Mutations in a nanobody designed against a Bradyrhizobium response regulator

The starting design is a 117-residue nanobody (VHH) whose three binding loops, CDR1 to CDR3, all rest on a response regulator from an unclassified Bradyrhizobium. All structures and effects described here are model predictions, unverified by experiment.

Target sequence: MGQGTPIAPTNPLAGKRILIVEDEYFLADDLADEFRRLGADVIGPVSEVVEAQKALQLGRPIDAALLDINLRSEMIFPFARALRERDIFFIFTTGYDKTSIRPEFADVPLWEKPLDIRAFTKGVAELLKGR

Starting design: QVQLAESGGGLVQPGGSLRLSCSASGGTSSLYRMGWYRQAPGKQRELVASIQLIGSGITNYADSVKGRFTISRDNVEKRVYLEMNNLKPEDTAVYYCNAKSYRSEYWGQGTQVTVSS

Predicted structure:
């Protein structure tokens, strides 16, 4: 007699809108696909801060933003400040031994690349639990 | 509700060592950072050390304790430790465990550390 319990589908990010700012093409696609699989509405991914700023200005609610601090533009930090002023949660990703995180962002969650996509997106989902 | 319990404070001579421990219980899966703050009489509460509970466990230390204090974590037990070495009278303070989650911050009751002859 089998005792297997069906594994219920899990959409831990249902109802969450996630902005992805990442200029590595395949990584950005992989992140977006996995967040969507977990139920998220993905804004972007966008590869430039200007496009992220447009998303913010157009007023769609953003529950969390994923910011690559190794983006080719120094504008990621002013953008992070704009998110903070609006009380939008964000996290950083970074490459090996890259730009130091400015002291003003020392408390922001930071993941080091290379990312395990599934472990990373599950980790983000865990951070966003709660009301 | 996350609850934090500290232990390990006490009285120690200058140059001595102490190990603080903090355990987190309750809805701990959303915690991403834990650490220690301290407050001496008449002073503002200040960061001592923190460690991420995610990723590689990135740490942050106050300049005044670098090289003397070490924070570490046990993610299975949701505990963090502060090894305090070469203690000085100016390290005398109440040490508070702190934990952060999405838009929430939690504090322990504090444990006294006194460095005196």
């Amino acid at each position: 007699m089998g005792q297997g319990t069906p594994i219920a589908p899990t959409n831990p990010l249902a109802g969450k809108r996630i902005l992805i700012v990442e200029d590595e093409y395949f990584l950005a696609d992989d992140l977006a696909d996995e967040f969507r699989r977990l139920g998220a509405d993905v804004i972007g991914p966008v590869s430039e801060v200007v496009e992220a700023q447009k998303a913010l200005q157009l007023g769609r609610p953003i529950d969390a933003a994923l910011l690559d601090i190794n983006l080719r533009s120094e504008m990621i930090f002013p953008f992070a400040r704009a998110l903070r002023e609006r009380d939008i949660f964000f996290i950083f990703t970074t490459g090996y031994d890259k730009t130091s995180i400015r002291p003003e962002f020392a408390d922001v969650p930071l993941w080091e690349k290379p990312l395990d996509i599934r472990a990373f997106t599950k980790g983000v989902a865990e951070l966003l639990k709660g009301r | 509700q996350v609850q934090l319990a500290e232990s390990g404070g006490g009285l120690v001579q200058p140059g001595g060592s102490l190990r603080l421990s903090c355990s987190a219980s309750g809805g701990t899966s959303s915690l991403y950072r834990m650490g220690w703050y301290r407050q001496a009489p008449g002073k503002q509460r200040e960061l001592v050390a923190s460690i991420q509970l995610i990723g590689s466990g990135i740490t942050n230390y106050a300049d005044s304790v670098k090289g003397r204090f070490t924070i570490s974590r046990d993610n299975v037990e949701k505990r963090v430790y502060l090894e305090m070495n070469n203690l000085k009278p100016e390290d005398t303070a109440v040490y508070y465990c702190n934990a952060k989650s999405y838009r929430s911050e939690y504090w322990g009751q504090g444990t006294q550390v006194t460095v005196s002859s």

Numbering is sequential along each chain, not by an antibody scheme, and mutations always refer to the binder. In CDR1, Tyr32 and Arg33 lie along the target loop from Ala106 to Pro109, while Ser29 hydrogen-bonds to target Glu126 in a helix. CDR2 meets the target strand from Leu110 to Glu112. In CDR3, Lys100 touches target Asp107, and Tyr102 and Arg103 reach the target backbone at Asp63 and Asp87. Each variant is built on, and compared with, the best design so far.

Variant 1. With serine 29 to glutamine and tyrosine 32 to methionine, predicted affinity is sharply down. Ser29 hydrogen-bonds to target Glu126, while Tyr32 bonds to the backbone of target Asp107 and packs against Pro109 and Leu127. The variant has no reliable placement, and the two mutations' effects cannot be separated.

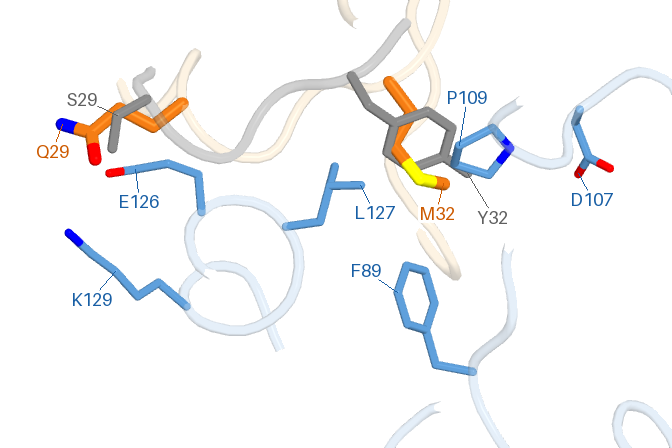
Serine 29 to glutamine and tyrosine 32 to methionine near target Asp107, Pro109, Glu126 and Leu127, with old side chains gray, new ones orange and target residues blue. Only one of the repeated predictions is pictured each time, with dashes for its possible hydrogen bonds; a bond that most other predictions lack is treated as absent in the text.

Variant 2. In this model, tyrosine 32 to leucine with glycine 55 to glutamine leaves the binder far worse at binding, again without a dependable pose. Gly55 only grazes target Trp111. Both variants so far remove the ring at 32, which suggests that it matters, though neither isolates it.

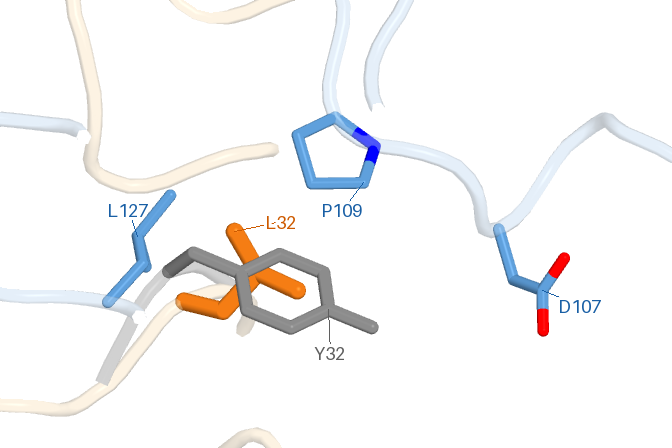
Tyrosine 32 to leucine beside target Asp107, Pro109 and Leu127.

Variant 3. The predicted effect of arginine 33 to tyrosine with isoleucine 58 to phenylalanine is to strengthen binding greatly. Tyr33 gives up arginine's hydrogen bond to the backbone of target Ala106 but still packs on Asp107. Phe58 keeps isoleucine's contacts with target Leu110 and Glu112 and adds Lys98. Binder Gln52 gains bonds to the target backbone at Ala106 and Val108, and Tyr32 trades its Asp107 bond for contact with target Phe89. The broad rings may seat the loops better. Both mutations are carried forward.

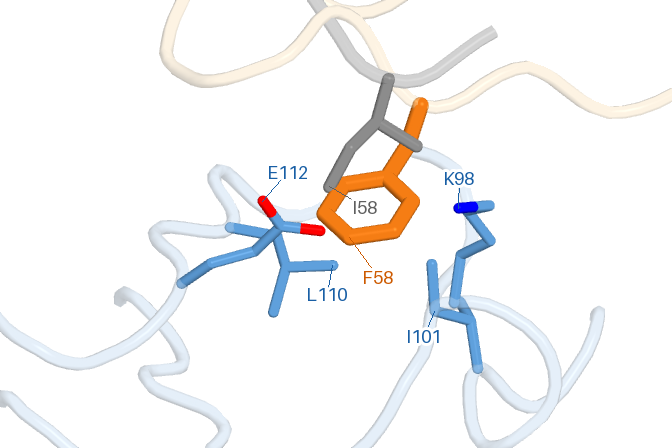
Isoleucine 58 to phenylalanine among target Lys98, Ile101, Leu110 and Glu112.

Variant 4. Next come serine 29 to arginine and serine 30 to lysine, which make little difference to predicted binding. Ser29 by now only brushes the target, and Arg29 finds no lasting partner. Lys30 touches target Gly130, whereas Ser30 touches Leu127. This edge of the interface seems tolerant; the serines stay.

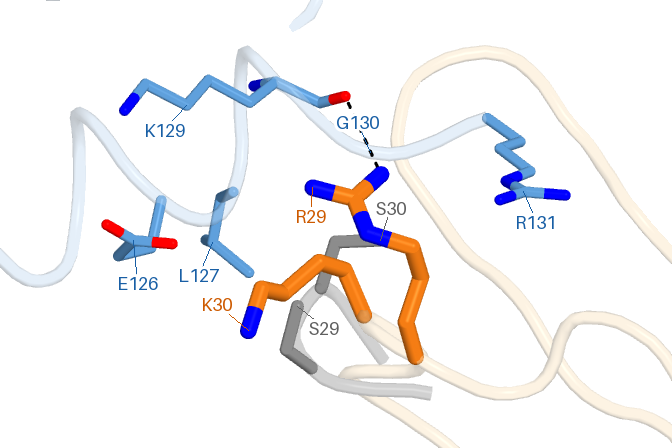
Serine 29 to arginine and serine 30 to lysine near target Glu126, Leu127 and Gly130.

Variant 5. For tyrosine 33 to lysine with phenylalanine 58 to tyrosine, computed affinity falls steeply. The mutations remove the ring lying on target Asp107 and add a hydroxyl to the one on Leu110. Lysine could in principle pair with the aspartate, but no convincing complex emerges.

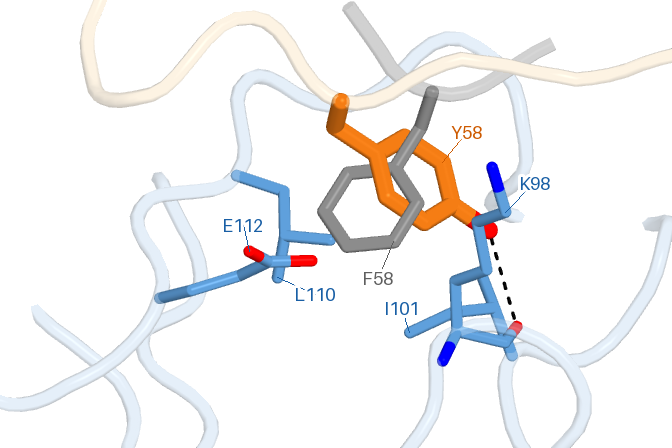
Phenylalanine 58 to tyrosine near target Lys98, Ile101, Leu110 and Glu112.

Variant 6. Glycine 55 to arginine with phenylalanine 58 to tyrosine appears, in the model, to leave binding no better or worse. Arg55 merely skims target Glu112 and Pro114. Tyr58 stays on target Leu110 but exchanges Lys98 and Glu112 for Ala106 and Ile101, bonding to the latter's backbone. Neither mutation is kept, but the tolerance of Tyr58 points to Lys33 as the likelier problem in variant 5.

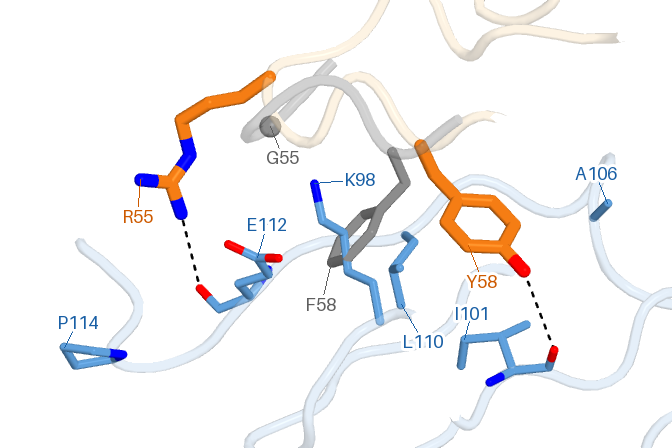
Glycine 55 to arginine and phenylalanine 58 to tyrosine with target Ile101, Ala106, Leu110, Glu112 and Pro114.

Variant 7. Tyrosine 102 to phenylalanine, together with serine 104 to glycine, is expected to weaken binding. Phe102 retains the packing on target Phe89, Leu128 and Arg131 but has no hydroxyl to bond to the backbone of Asp63. Gly104 loses a marginal contact with target Arg131. The missing bond is a plausible cause, although glycine may also loosen the loop.

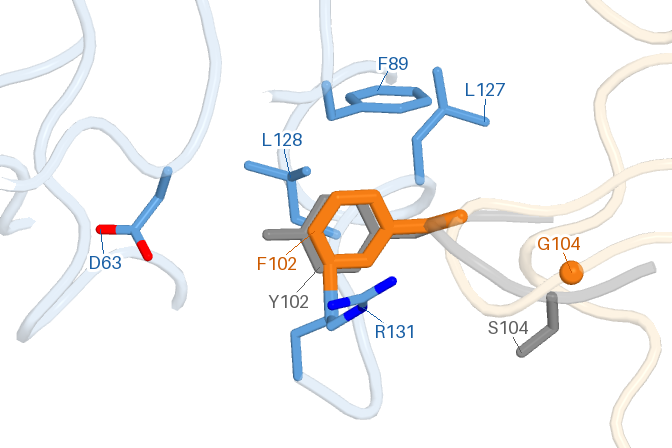
Tyrosine 102 to phenylalanine and serine 104 to glycine near target Asp63, Phe89, Leu128 and Arg131.

Variant 8. Consider isoleucine 54 to threonine, which leaves predicted binding about level. Threonine keeps the contact with target Trp111 and replaces packing on Pro109 with a hydrogen bond to the Leu110 backbone. Binder Phe58 loses target Glu112, and binder Arg103 comes close to the like-charged target Arg131. Gains and losses may cancel, and Ile54 stays.

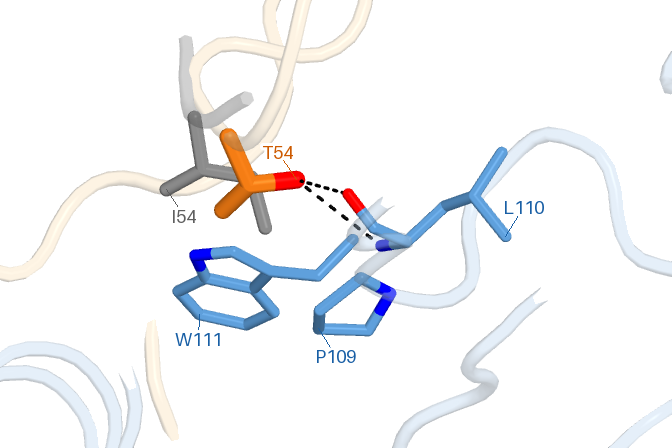
Isoleucine 54 to threonine beside target Pro109, Leu110 and Trp111.

Variant 9. With glutamine 52 to leucine and arginine 103 to lysine, predicted affinity is up. Gln52 bonds to the target backbone at Ala106, Val108 and Leu110; Leu52 instead packs along Asp107 to Leu110, a largely nonpolar stretch that may suit it. Lys103 preserves arginine's bond to the backbone of target Asp87, and Phe58 shifts from target Lys98 and Glu112 toward Ala106. The contacts change mostly around 52, but credit belongs to the pair, and both are carried forward.

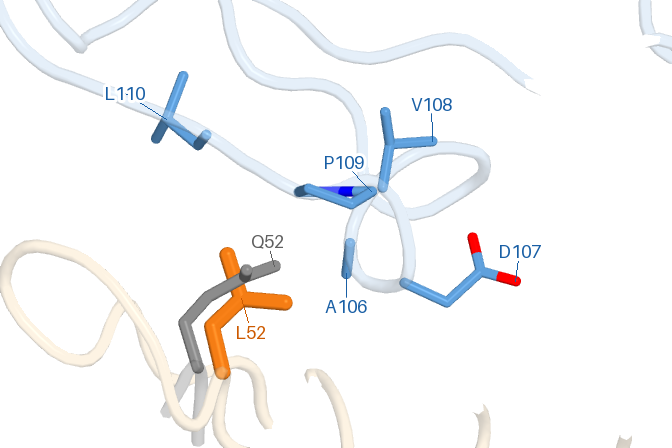
Glutamine 52 to leucine against the target stretch from Ala106 to Leu110.

Variant 10. In this model, tyrosine 33 to methionine makes the binder much worse at binding, with no settled position on the target. This single mutation isolates Tyr33. Its flat, rigid ring probably supplies a fit against target Asp107 that a flexible chain cannot.

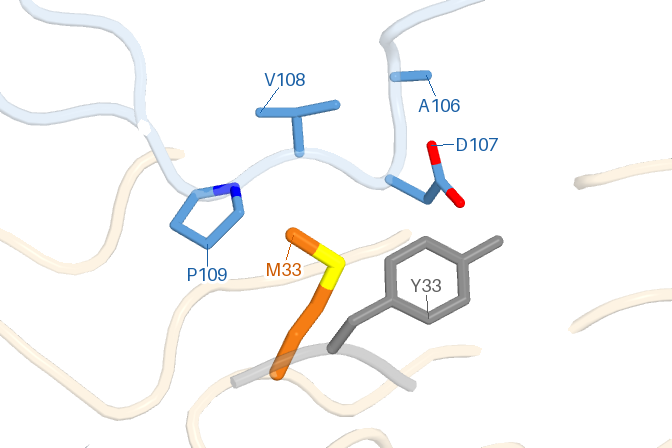
Tyrosine 33 to methionine near target Ala106, Asp107, Val108 and Pro109.

Variant 11. The computed effect of tyrosine 33 to arginine with phenylalanine 58 to glycine is to weaken binding severely. The ring on target Asp107 goes, as does the one on Ile101, Ala106 and Leu110, and the pose becomes uncertain. The starting design accommodates Arg33, so its effect may depend on its neighbors.

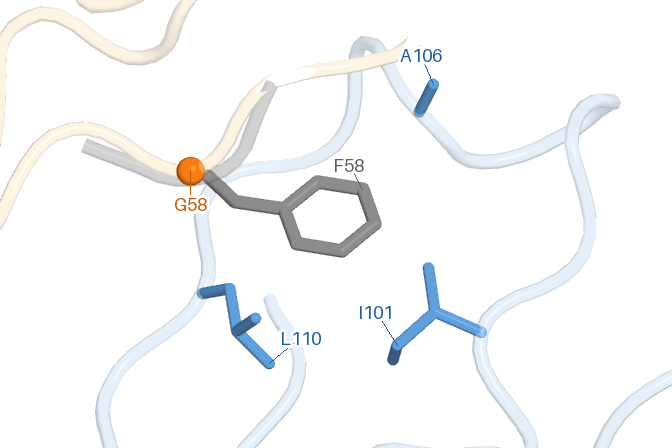
Phenylalanine 58 to glycine, laid onto the earlier design's pose, with target Ile101, Ala106 and Leu110.

Variant 12. Next are isoleucine 54 to leucine and phenylalanine 58 to serine, which hardly alter predicted binding. Leu54 keeps target Trp111 and swaps Pro109 for Leu127. Ser58 gives up nearly all the ring's packing, only grazing target Leu110. The contacts do not explain why this costs so little, but the ring at 58 seems dispensable here. Neither mutation is adopted.

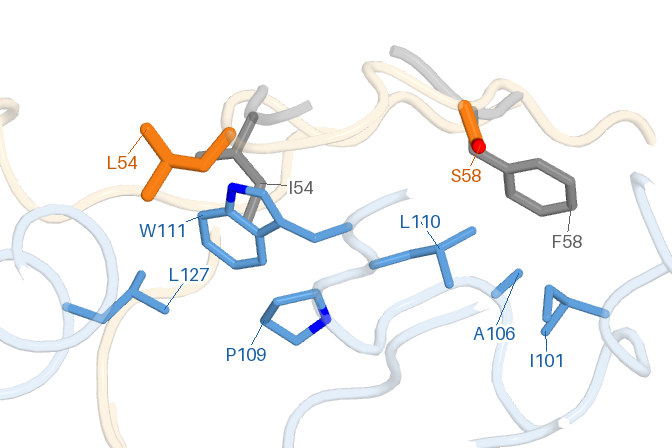
Isoleucine 54 to leucine and phenylalanine 58 to serine near target Ile101, Leu110, Trp111 and Leu127.

Variant 13. For tyrosine 32 to tryptophan, predicted affinity is flat. Trp32 covers the same target residues, Phe89, Pro109 and Leu127, and adds a hydrogen bond to the Asp107 backbone. Either ring seems to suit this nonpolar patch, and Tyr32 is retained.

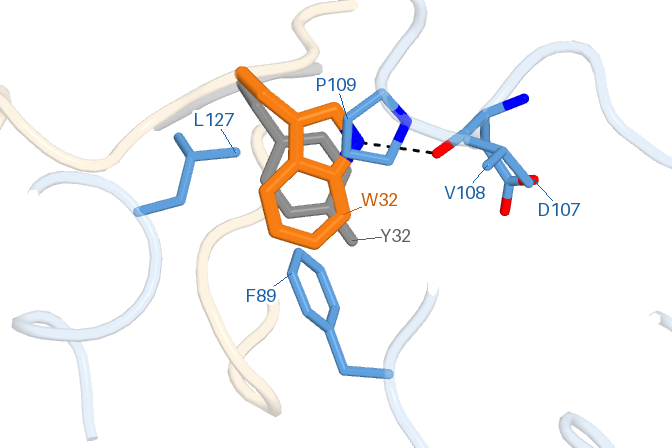
Tyrosine 32 to tryptophan among target Phe89, Asp107, Pro109 and Leu127.

Variant 14. Isoleucine 54 to threonine, now alongside Leu52 and Lys103, appears in the model to improve binding. As before, Thr54 lets go of target Pro109, keeps Trp111 and bonds to the Leu110 backbone. This time binder Gly55 also forms a backbone-to-backbone bond with Leu110, the Ser56 backbone bonds to target Glu112, and Ser30 packs on target Leu127. The difference from variant 8 may be that Gln52 no longer engages the same target backbone. Thr54 is carried forward.

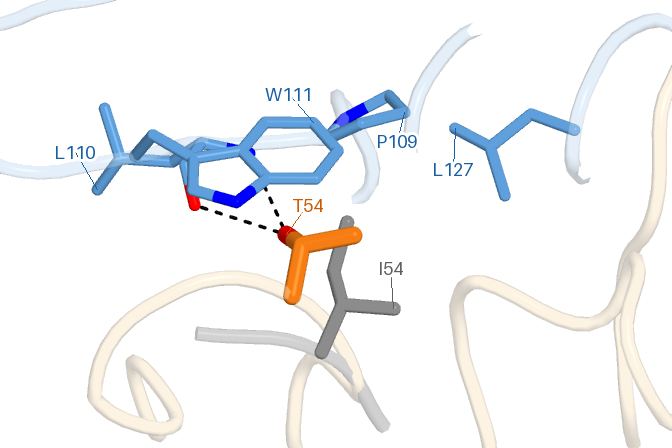
Isoleucine 54 to threonine with target Pro109, Leu110, Trp111 and Leu127.

Variant 15. Glycine 55 to leucine with lysine 100 to tyrosine is predicted to weaken binding greatly, and the model cannot place the variant with confidence. Gly55 now bonds to the backbone of target Leu110, where a side chain might disturb the fit. Lys100 forms a salt bridge with target Asp107 that neutral tyrosine cannot make. Either mutation could be responsible.

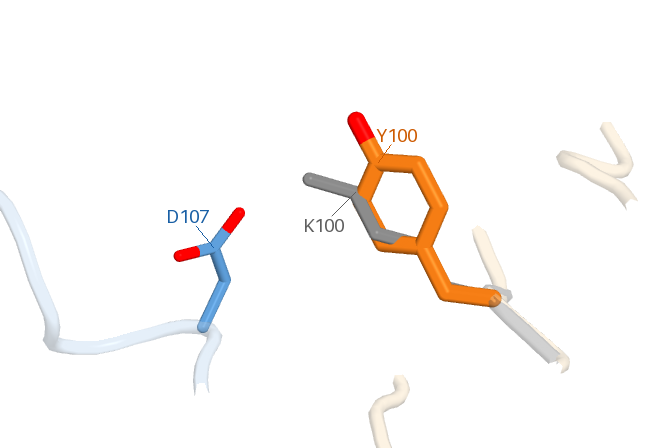
Lysine 100 to tyrosine, laid onto the earlier design's pose, beside target Asp107.

Variant 16. Consider leucine 52 to tyrosine with lysine 100 to tyrosine, which badly hurts predicted binding and yields no trustworthy pose. A bulky ring may crowd the target stretch from Asp107 to Leu110, where Leu52 lies. The salt bridge is also removed again, which implicates Lys100 without isolating it.

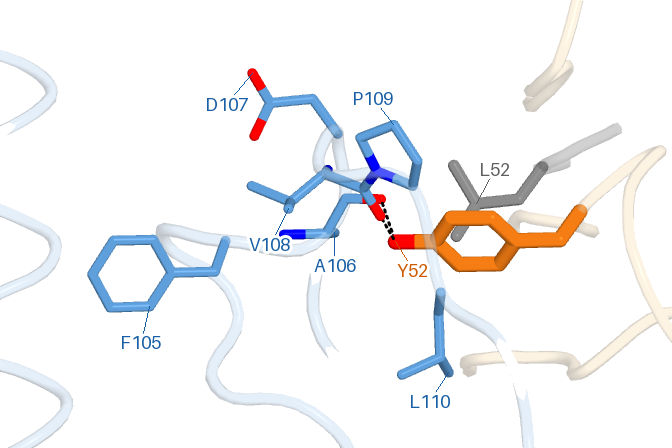
Leucine 52 to tyrosine along the target stretch from Phe105 to Leu110.

Variant 17. With threonine 54 to leucine, computed affinity is down. Leucine still packs on target Trp111 but loses the bond to the Leu110 backbone. Binder Gly55 loses its bond there too, although Ser56 gains one, and binder Ser29 and Ser30 release target Glu126 and Leu127. A small hydroxyl-bearing residue appears to hold this arrangement better.

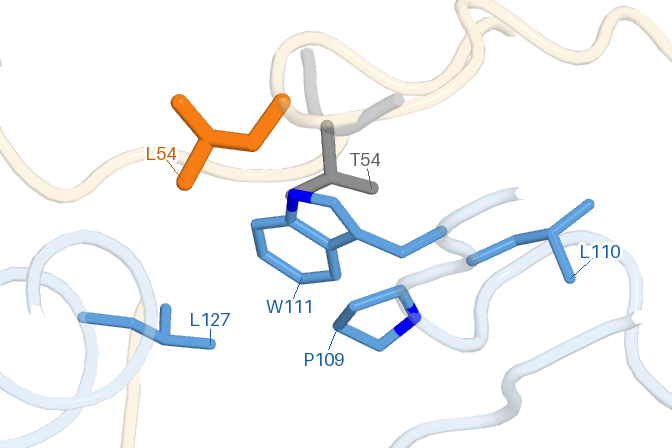
Threonine 54 to leucine near target Pro109, Leu110, Trp111 and Leu127.

Variant 18. In this model, threonine 59 to glutamate leaves the binder neither better nor worse at binding. Neither residue makes a persistent target contact, so the added charge presumably has little to act on. Thr59 stays.

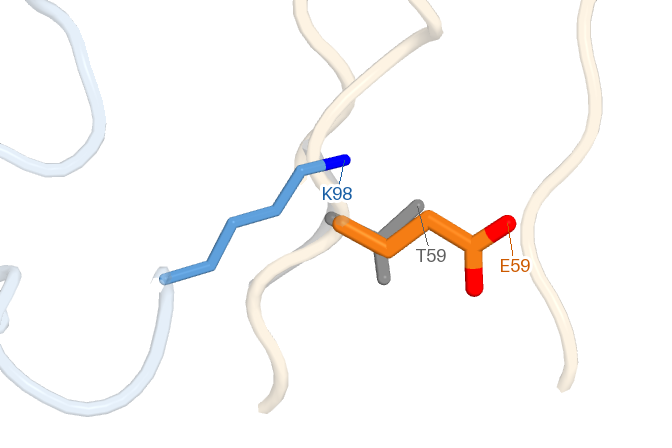
Threonine 59 to glutamate, shown with target Lys98.

The best design overall is variant 14, which carries Tyr33, Leu52, Thr54, Phe58 and Lys103. It is predicted to bind far better than the starting design, with a confidently modelled interface.

Final design: QVQLAESGGGLVQPGGSLRLSCSASGGTSSLYYMGWYRQAPGKQRELVASILLTGSGFTNYADSVKGRFTISRDNVEKRVYLEMNNLKPEDTAVYYCNAKSYKSEYWGQGTQVTVSS

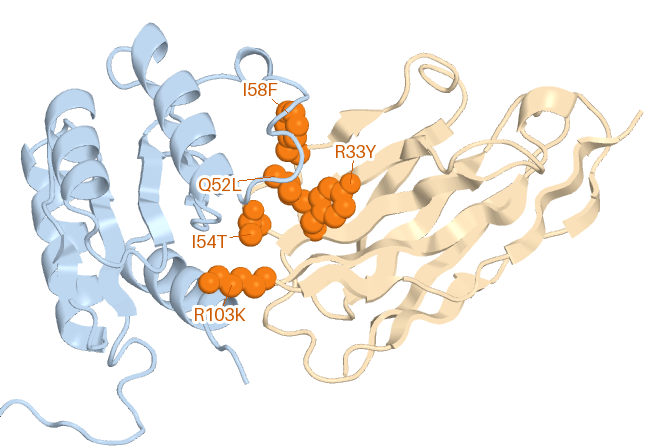
The whole final complex, with the target pale blue, the binder pale orange and side chains that differ from the start as orange spheres.

The predictions favor a binder that follows the target's loop and strand from Ala106 to Glu112. Against target Asp107, they favor tyrosine at binder position 33 and, less certainly, a positive charge at 100. Position 32 suits tyrosine or tryptophan over target Phe89, Pro109 and Leu127. Along the strand, the favored combination is nonpolar leucine at 52 with threonine at 54, which together with Gly55 and Ser56 hydrogen-bonds to target Leu110 and Glu112. Tyr102 appears useful for both its ring and its hydroxyl. Position 58 tolerates several side chains, and new charges at 29, 30 and 59 bring no predicted gain. The changes to avoid are methionine at 33 and leucine in place of Thr54 and, on the weaker evidence of paired mutations, lysine at 33, nonaromatic residues at 32 and tyrosine at 100.